Lysine and acidic side chains sit side by side on the winged helix-turn-helix domain-containing protein from Bacteroidales, next to a helix that exposes both leucines and asparagines. An antibody covering this site must accommodate charges of either sign and compensate for the water it strips from polar groups.

Target: MMDREVIGLNAGLVWNALNNSEEKLTLKGLKKVTKLKDKELYAAIGWLSREDKISIEEVEGGDLLIGLI

Starting antibody Fv: VH: QVQLVQSGAEVKKPGASVKVSCKASGYTFTYYIIEWVRQAPRQGLEWMGEIFPQFGQTRLNQKFKDRVTMTRDTSTSTVYMELSSLRSEDTAVYYCARSVDDDGEDYWGQGTLVTVSS VL: DIVMTQTPLSLSVTPGQPASISCRSSQSVLDLSGTDYLYWYLHKPGQPPQLLIYEASNRGSGVPDRFSGSGSGTDFTLKISRVEAEDVGVYYCMQDLQLPYTFGGGTKVEIK

A model of the two together, with the target as the first chain:
């Protein structure tokens, strides 16, 4: 079950992955590092975006490139 | 050469705890999730949980949540799985495995037999 | 939990003949991006499990091309085009789309 607590935990996983990376990560890259699946990942991205913690860029092929602000 | 080397077999009494170690080498330890899987005699494989080594976050099978603790030590590239309040049903071979990468590479520890008997 | 059901429970195969194993999940293992999070493992006695197929149809590193996976959503098949003696063991499907990750009950493959 995915509720607010789980979404916050997953946001922490995404934040840590971005903080540990020398480069911005695509959604594919974040899925590989965190093992979060699409629903979990998108919810975590929304959480971090609402907190003004990340940048989001569209890139070639329709993927998103995510970095820390 | 990627290797996962687990601690040796253990014999425990019901109610005790066991802590199995899994030492990783040959790759950057913090880049890959470590999974724990067990197999009881004459049974199938059962996923227990996983640990994200960089900061030690875990996701656990709810079946074991109150009894399993997973930790890691980045200075020794080692993960640990501790199972408490052991029962005879916990007799199994316990495996650690590195998460499968996008090249389809797969690495498992050799397995640790834990026997729980009175 | 997603229940993974394998059929048959066991196979006895003449060397050189094909084999086919089915895995059905109680819920779709297809992610929104179109990836099926379905895996096949071979577990030989005295060895850890080894990956054969990841994401439904991709062979693991070093896995012979006689192994192939197909299917999507809830129905998956592992095929061995010509069974060899070293293919003996228990085959498991597994999903990692949803926690807890779950394995099928296994299919034992033997040589007659």
């Amino acid at each position: 079950m995915m509720d607010r607590e789980v979404i916050g935990l997953n946001a922490g996983l995404v934040w840590n992955a971005l903080n540990n990376s020398e480069e911005k990560l695509t959604l594919k890259g974040l899925k590989k590092v965190t093992k979060l699946k699409d629903k979990e990942l998108y919810a975590a991205i929304g959480w971090l975006s609402r907190e003004d913690k990340i940048s989001i860029e569209e890139v070639e092929g329709g993927d998103l490139l995510i970095g820390l602000i | 050469q990627v290797q996962l080397v687990q601690s040796g077999a253990e014999v425990k009494k019901p109610g005790a705890s066991v802590k199995v170690s899994c030492k990783a080498s040959g790759y950057t330890f913090t880049y890959y999730i470590i999974e724990w899987v067990r197999q009881a005699p004459r049974q199938g494989l059962e996923w227990m949980g996983e640990i994200f080594p960089q900061f030690g976050q875990t996701r656990l099978n709810q079946k074991f949540k109150d009894r399993v603790t997973m930790t890691r030590d980045t200075s020794t590239s080692t993960v640990y799985m501790e199972l408490s309040s052991l029962r005879s049903e916990d007799t199994a071979v316990y495996y650690c495995a590195r998460s499968v990468d996008d090249d389809g590479e797969d690495y498992w520890g050799q397995g640790t037999l834990v026997t729980v008997s009175s | 939990d997603i229940v993974m059901t394998q059929t048959p429970l066991s196979l006895s195969v003449t060397p050189g003949q094909p084999a086919s194993i089915s895995c059905r999940s109680s819920q779709s293992v297809l992610d929104l991006s179109g990836t099926d999070y379905l895996y096949w493992y071979l577990h030989k006695p005295g060895q850890p499990p080894q990956l054969l197929i990841y994401e439904a149809s991709n062979r693991g590193s070093g896995v012979p091309d006689r192994f192939s996976g197909s299917g999507s959503g809830t129905d998956f098949t592992l095929k061995i085009s010509r069974v060899e003696a070293e293919d003996v063991g228990v085959y498991y499907c597994m999903q990692d789309l949803q926690l807890p990750y779950t394995f099928g009950g296994g299919t034992k493959v033997e040589i007659k």

All structures and effects described here are computational predictions, and none has been confirmed by experiment. Antibody residues carry H: or L: for the heavy or light chain and are numbered sequentially along each; target residues have no prefix. Each mutant is made from the template, the best design so far, and compared with it.

H:F52Y changes a CDR-H2 phenylalanine that rests against target residues L13 and T34. Predicted affinity is much higher, and the mutant becomes the template. Tyrosine keeps that packing and adds a hydrogen bond to the T34 backbone, so the gain probably comes from placing a hydroxyl on a ring that already fits.

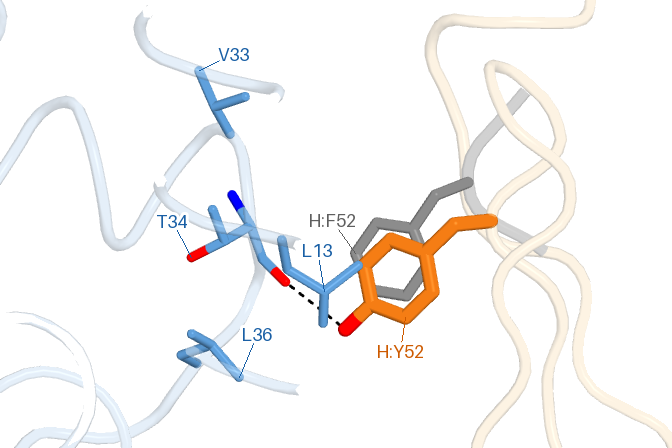
H:F52Y beside L13, V33, T34 and L36, with the old side chain in gray, the new one in orange and target residues in blue. Here and below, any dashes link polar atoms that lie close in one sampled model; some don't hold up in repeat predictions, and the text doesn't count them.

In CDR-L3, L:L97F/L:L99V replaces a leucine lying against K37 and another that grazes E40. The pair is expected to reduce affinity. L:F97 still meets K37, but L:V99 has no stable partner, and both the L:D96 salt bridge to K37 and the L:L32 contact with Y42 disappear. Either change could be unsettling its neighbours.

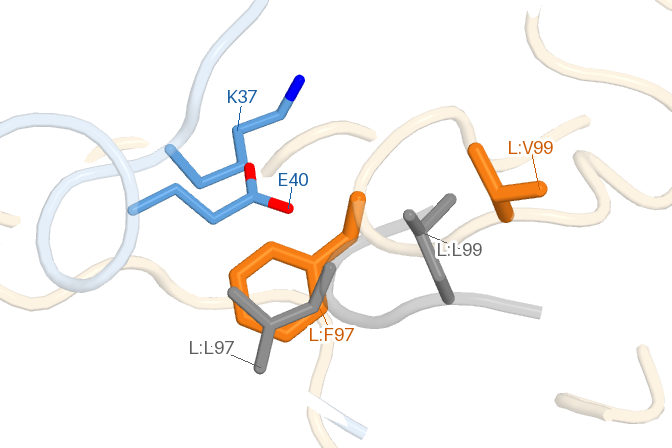
L:L97F/L:L99V with K37 and E40.

L:L32N alters a CDR-L1 leucine that nestles against D38, K39 and Y42 while its backbone hydrogen-bonds to D38. Predicted affinity is much lower. Asparagine only brushes D38, and neighbouring L:D31 loses its bond to the D38 backbone. Although similar in size, a polar amide apparently cannot replace the nonpolar surface that seats this loop.

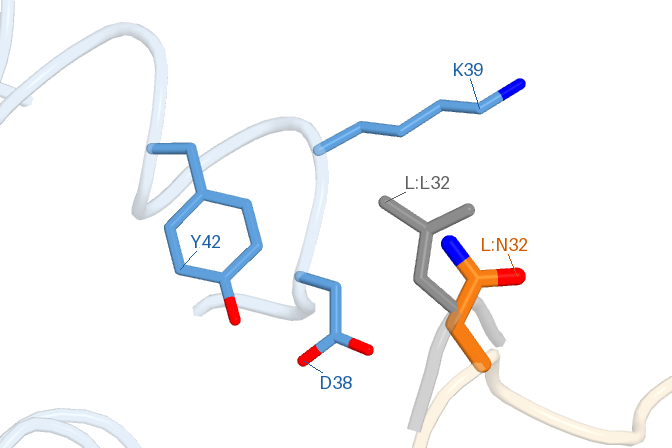
L:L32N with D38, K39 and Y42.

L:Y37W enlarges the CDR-L1 ring that lies along K37. This is expected to reduce affinity sharply. The antibody shifts, tryptophan meets K31 and K32 instead, and L:D31 and L:S33 lose their hydrogen bonds to D38. The larger ring seems not to fit the original arrangement.

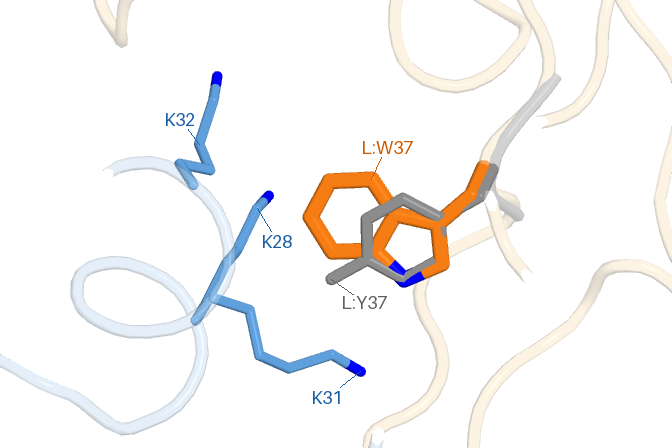
L:Y37W near K28, K31 and K32, with the template laid onto the mutant's pose.

L:D31R reverses the charge of an aspartate that forms a salt bridge with K31 and, despite their like charges, sits against D38 and bonds to its backbone. The mutant's predicted affinity is far lower. It has no reliable modelled position, so its contacts are unknown, but facing K31 with a positive charge is plausibly costly.

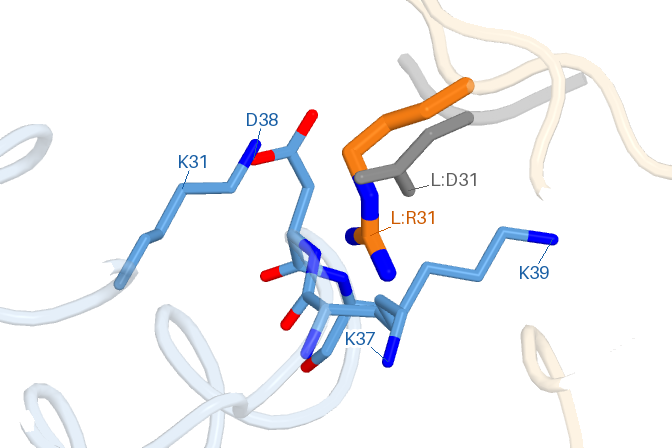
L:D31R laid onto the template's pose, near K31, K37, D38 and K39.

H:R59I exchanges the CDR-H2 arginine that pairs with E40 for a branched hydrocarbon. A large reduction in affinity is expected, and the antibody cannot be placed with confidence. Isoleucine cannot form a salt bridge, which may leave E40 covered without a compensating charge.

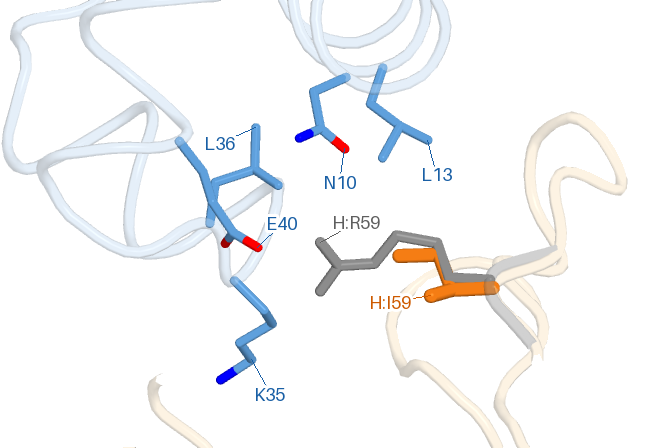
H:R59I laid onto the template's pose, near N10, L13, K35, L36 and E40.

L:D31Y puts a neutral aromatic ring in place of the aspartate that engages K31 and D38. Predicted affinity is much lower, with no dependable arrangement of the complex. Since tyrosine and arginine both fare poorly, repulsion alone is an insufficient explanation: the small, acidic side chain itself appears to matter.

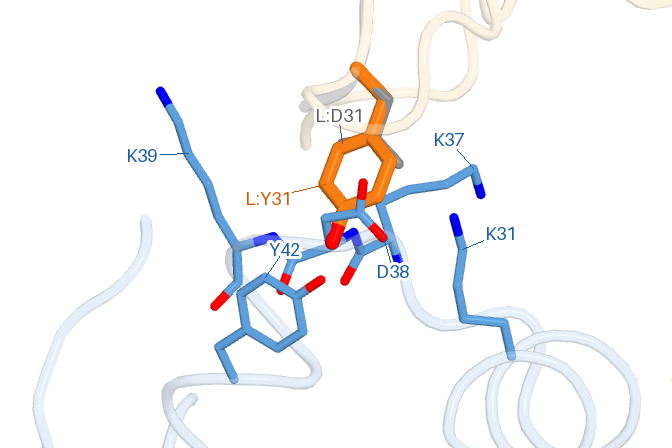
L:D31Y laid onto the template's pose, near K31, K37, D38, K39 and Y42.

L:Y37Q trades the tyrosine against K37 for a flexible amide. The change is expected to reduce affinity greatly, and the binding geometry becomes uncertain. Together with the tryptophan result, this suggests that the hydrocarbon stem of K37 is best matched by a flat ring of about tyrosine's size.

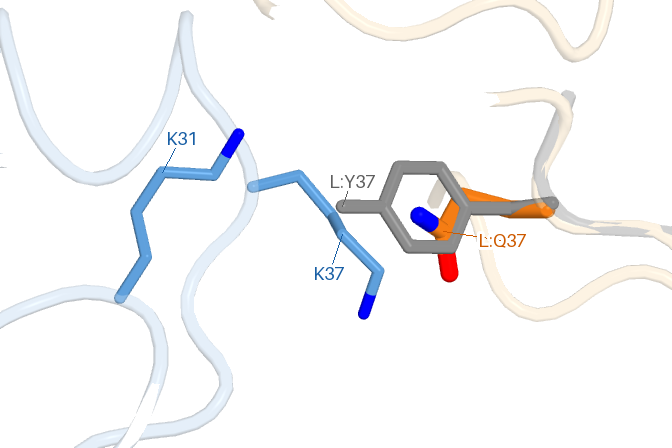
L:Y37Q laid onto the template's pose, near K31 and K37.

H:F55W enlarges a CDR-H2 ring that leans on N16. Predicted affinity is higher, and this mutant takes over as the template. Tryptophan reaches L13, A17 and V33 as well as N16. Elsewhere, new hydrogen bonds join H:Q57 to the L9 backbone, H:R59 to N10 and L:L99 to M1, while H:D102 loses its packing against K32. Broader coverage of the helical surface is the likely benefit.

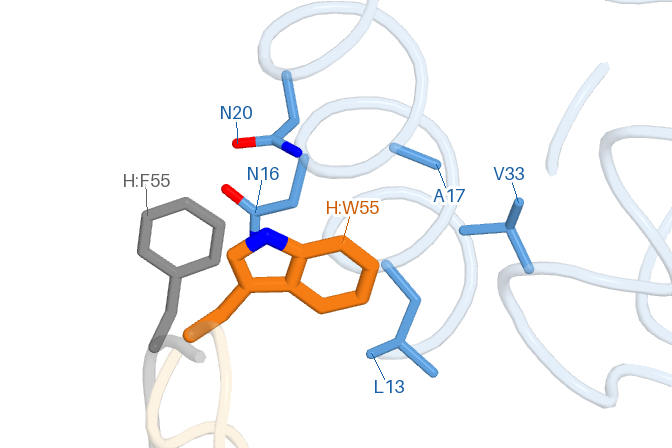
H:F55W with L13, N16, A17, N20 and V33.

L:L99I moves the side-chain branch of a residue whose backbone hydrogen-bonds to that of M1. Predicted affinity is lower. The backbone bond survives, and the contacts do not explain the decline.

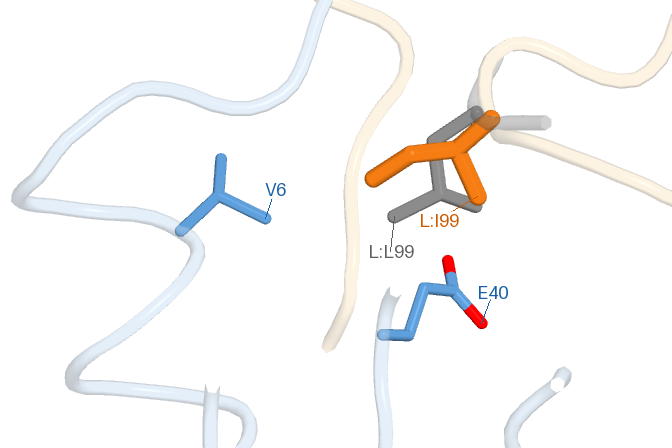
L:L99I with V6 and E40.

H:Q57Y/H:D102E changes a glutamine that touches L13 and hydrogen-bonds to N16 and the L9 backbone, along with a CDR-H3 aspartate that skims K32. Together they are expected to reduce affinity. H:Y57 lies against L9 and L13 without those bonds, H:E102 remains marginal, and H:W55 loses V33. The new ring may disturb the tryptophan, though neither change is tested alone.

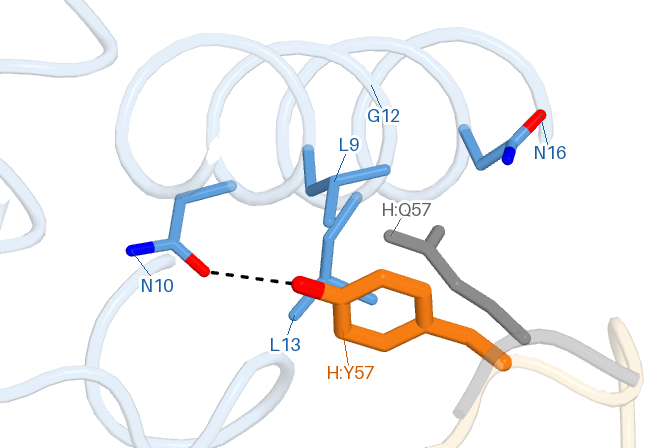
H:Q57Y with L9, N10, G12, L13 and N16.

H:R59T shortens the arginine that now bonds to N10 as well as pairing with E40. Predicted affinity is far lower, and no trustworthy pose emerges. Polar threonine fares poorly just as isoleucine does, suggesting that the position needs arginine's reach and charge.

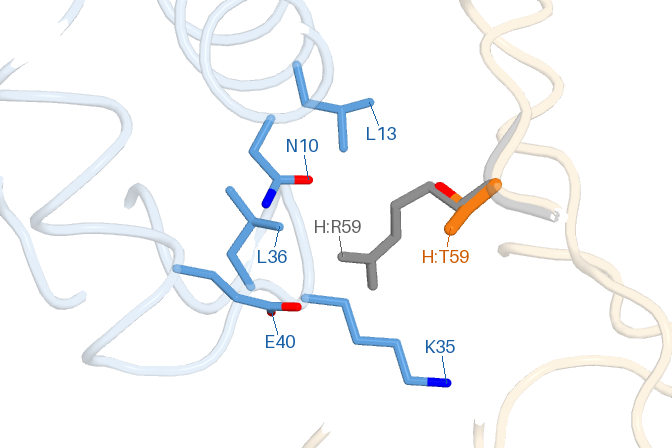
H:R59T laid onto the template's pose, near N10, L13, K35, L36 and E40.

L:Q98R adds a positive charge at a CDR-L3 position in only faint contact with M1. This is expected to reduce affinity. The arginine ends up near K39, while elsewhere H:K65 gains a salt bridge to E5 and H:Q54 loses its hydrogen bond to N20. Repulsion from K39 probably contributes to the net loss.

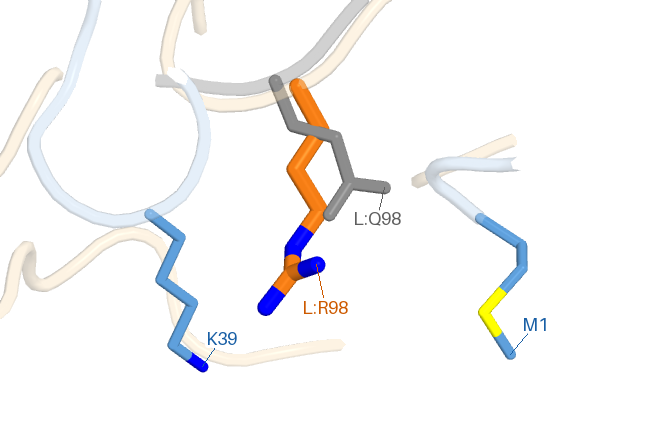
L:Q98R with M1 and K39.

L:S33E/L:Y101D introduces acids at a serine that hydrogen-bonds to K31 and, through its backbone, to D38, and at a tyrosine that just reaches K37. Predicted affinity is much lower, and the complex is too uncertain to read contacts from. Glutamate might be repelled by D38, or the lost ring might support the antibody's loops; the effects cannot be separated.

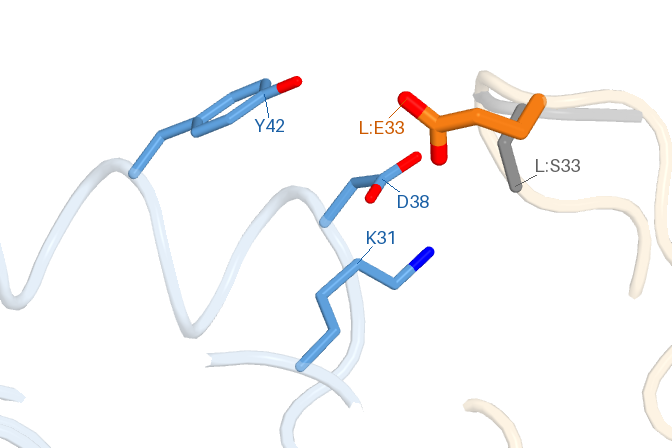
L:S33E laid onto the template's pose, near K31, D38 and Y42.

H:Q57I/H:T58A replaces the glutamine touching L9, L13 and N16, plus an adjacent threonine with no persistent target contact. The pair is expected to enhance affinity and is carried into the template. H:I57 packs against L9 and L13, H:A58 grazes L9, and H:R59 now also rests on L9. A compact nonpolar fit over these leucines may outweigh the loss of the glutamine's hydrogen bonds, the H:Q54 bond to N20 and the H:W55 contact with V33. Neither change can be credited alone.

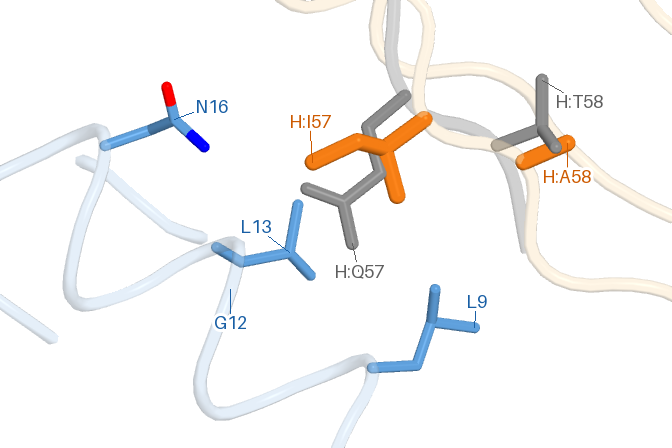
H:Q57I/H:T58A with L9, G12, L13 and N16.

H:Y52W/H:I57F adds bulk at the tyrosine that contacts L13 and T34 and at the isoleucine covering L9 and L13. Predicted affinity is much lower. H:W52 keeps L13 and the hydrogen bond to the T34 backbone but no longer packs against T34. H:F57 still meets both leucines, while H:R59 loses L9. Crowding around L13 is possible, although these modest differences only partly explain so large a drop.

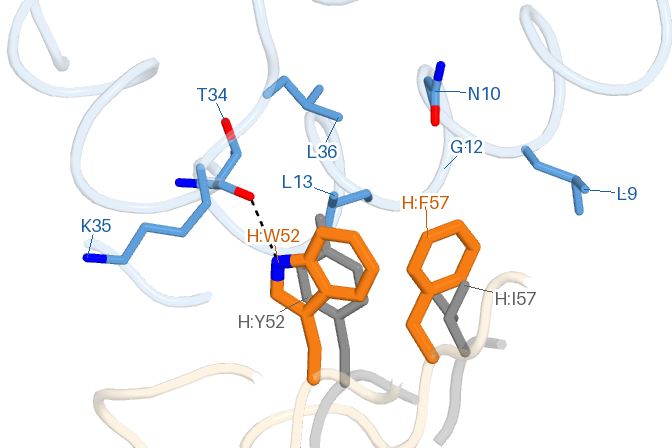
H:Y52W/H:I57F with L9, N10, G12, L13, T34, K35 and L36.

H:R59L/L:Y37F changes the arginine that engages L9, N10 and E40, and takes the hydroxyl off the ring against K37. A steep reduction in affinity is expected, and the antibody's placement is unresolved. Losing arginine would fit the other results at that position, but a role for the hydroxyl cannot be excluded.

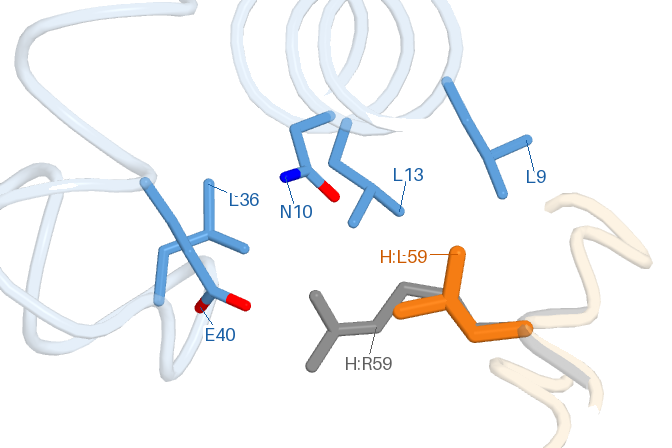
H:R59L laid onto the template's pose, near L9, N10, L13, L36 and E40.

The best design in the series is H:F52Y/H:F55W/H:Q57I/H:T58A, with a confidently modelled interface and much higher predicted affinity than the starting antibody.

Its sequence: VH: QVQLVQSGAEVKKPGASVKVSCKASGYTFTYYIIEWVRQAPRQGLEWMGEIYPQWGIARLNQKFKDRVTMTRDTSTSTVYMELSSLRSEDTAVYYCARSVDDDGEDYWGQGTLVTVSS VL: DIVMTQTPLSLSVTPGQPASISCRSSQSVLDLSGTDYLYWYLHKPGQPPQLLIYEASNRGSGVPDRFSGSGSGTDFTLKISRVEAEDVGVYYCMQDLQLPYTFGGGTKVEIK

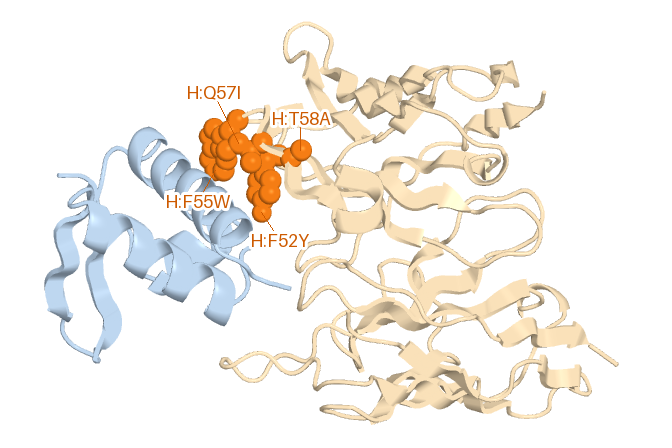
The whole final complex, with the target in pale blue, the antibody in pale orange and side chains that differ from the start as orange spheres.

The predictions favor a CDR-H2 that closely covers the target surface around L9 and L13. That means tyrosine at H:52 to pack and bond to the T34 backbone, tryptophan at H:55 to span L13, N16 and A17 and bond to N20, and isoleucine at H:57 together with alanine at H:58. Arginine at H:59 links this patch to N10 and E40.

On the light chain, they favor keeping a small acid at L:31 for K31, leucine at L:32 against D38, K39 and Y42, and tyrosine at L:37 along K37. L:S33 supports these with hydrogen bonds, while L:D96 and L:L97 also hold K37.

They argue against removing the charges at H:59 or L:31, placing a positive charge near K39, or swapping the CDR-L3 leucines for the nonpolar alternatives tried. Bulk needs to be judged position by position: tryptophan is expected to enhance affinity at H:55 but reduce it at L:37, and the combined changes that put tryptophan at H:52 or a ring at H:57 are also disfavored.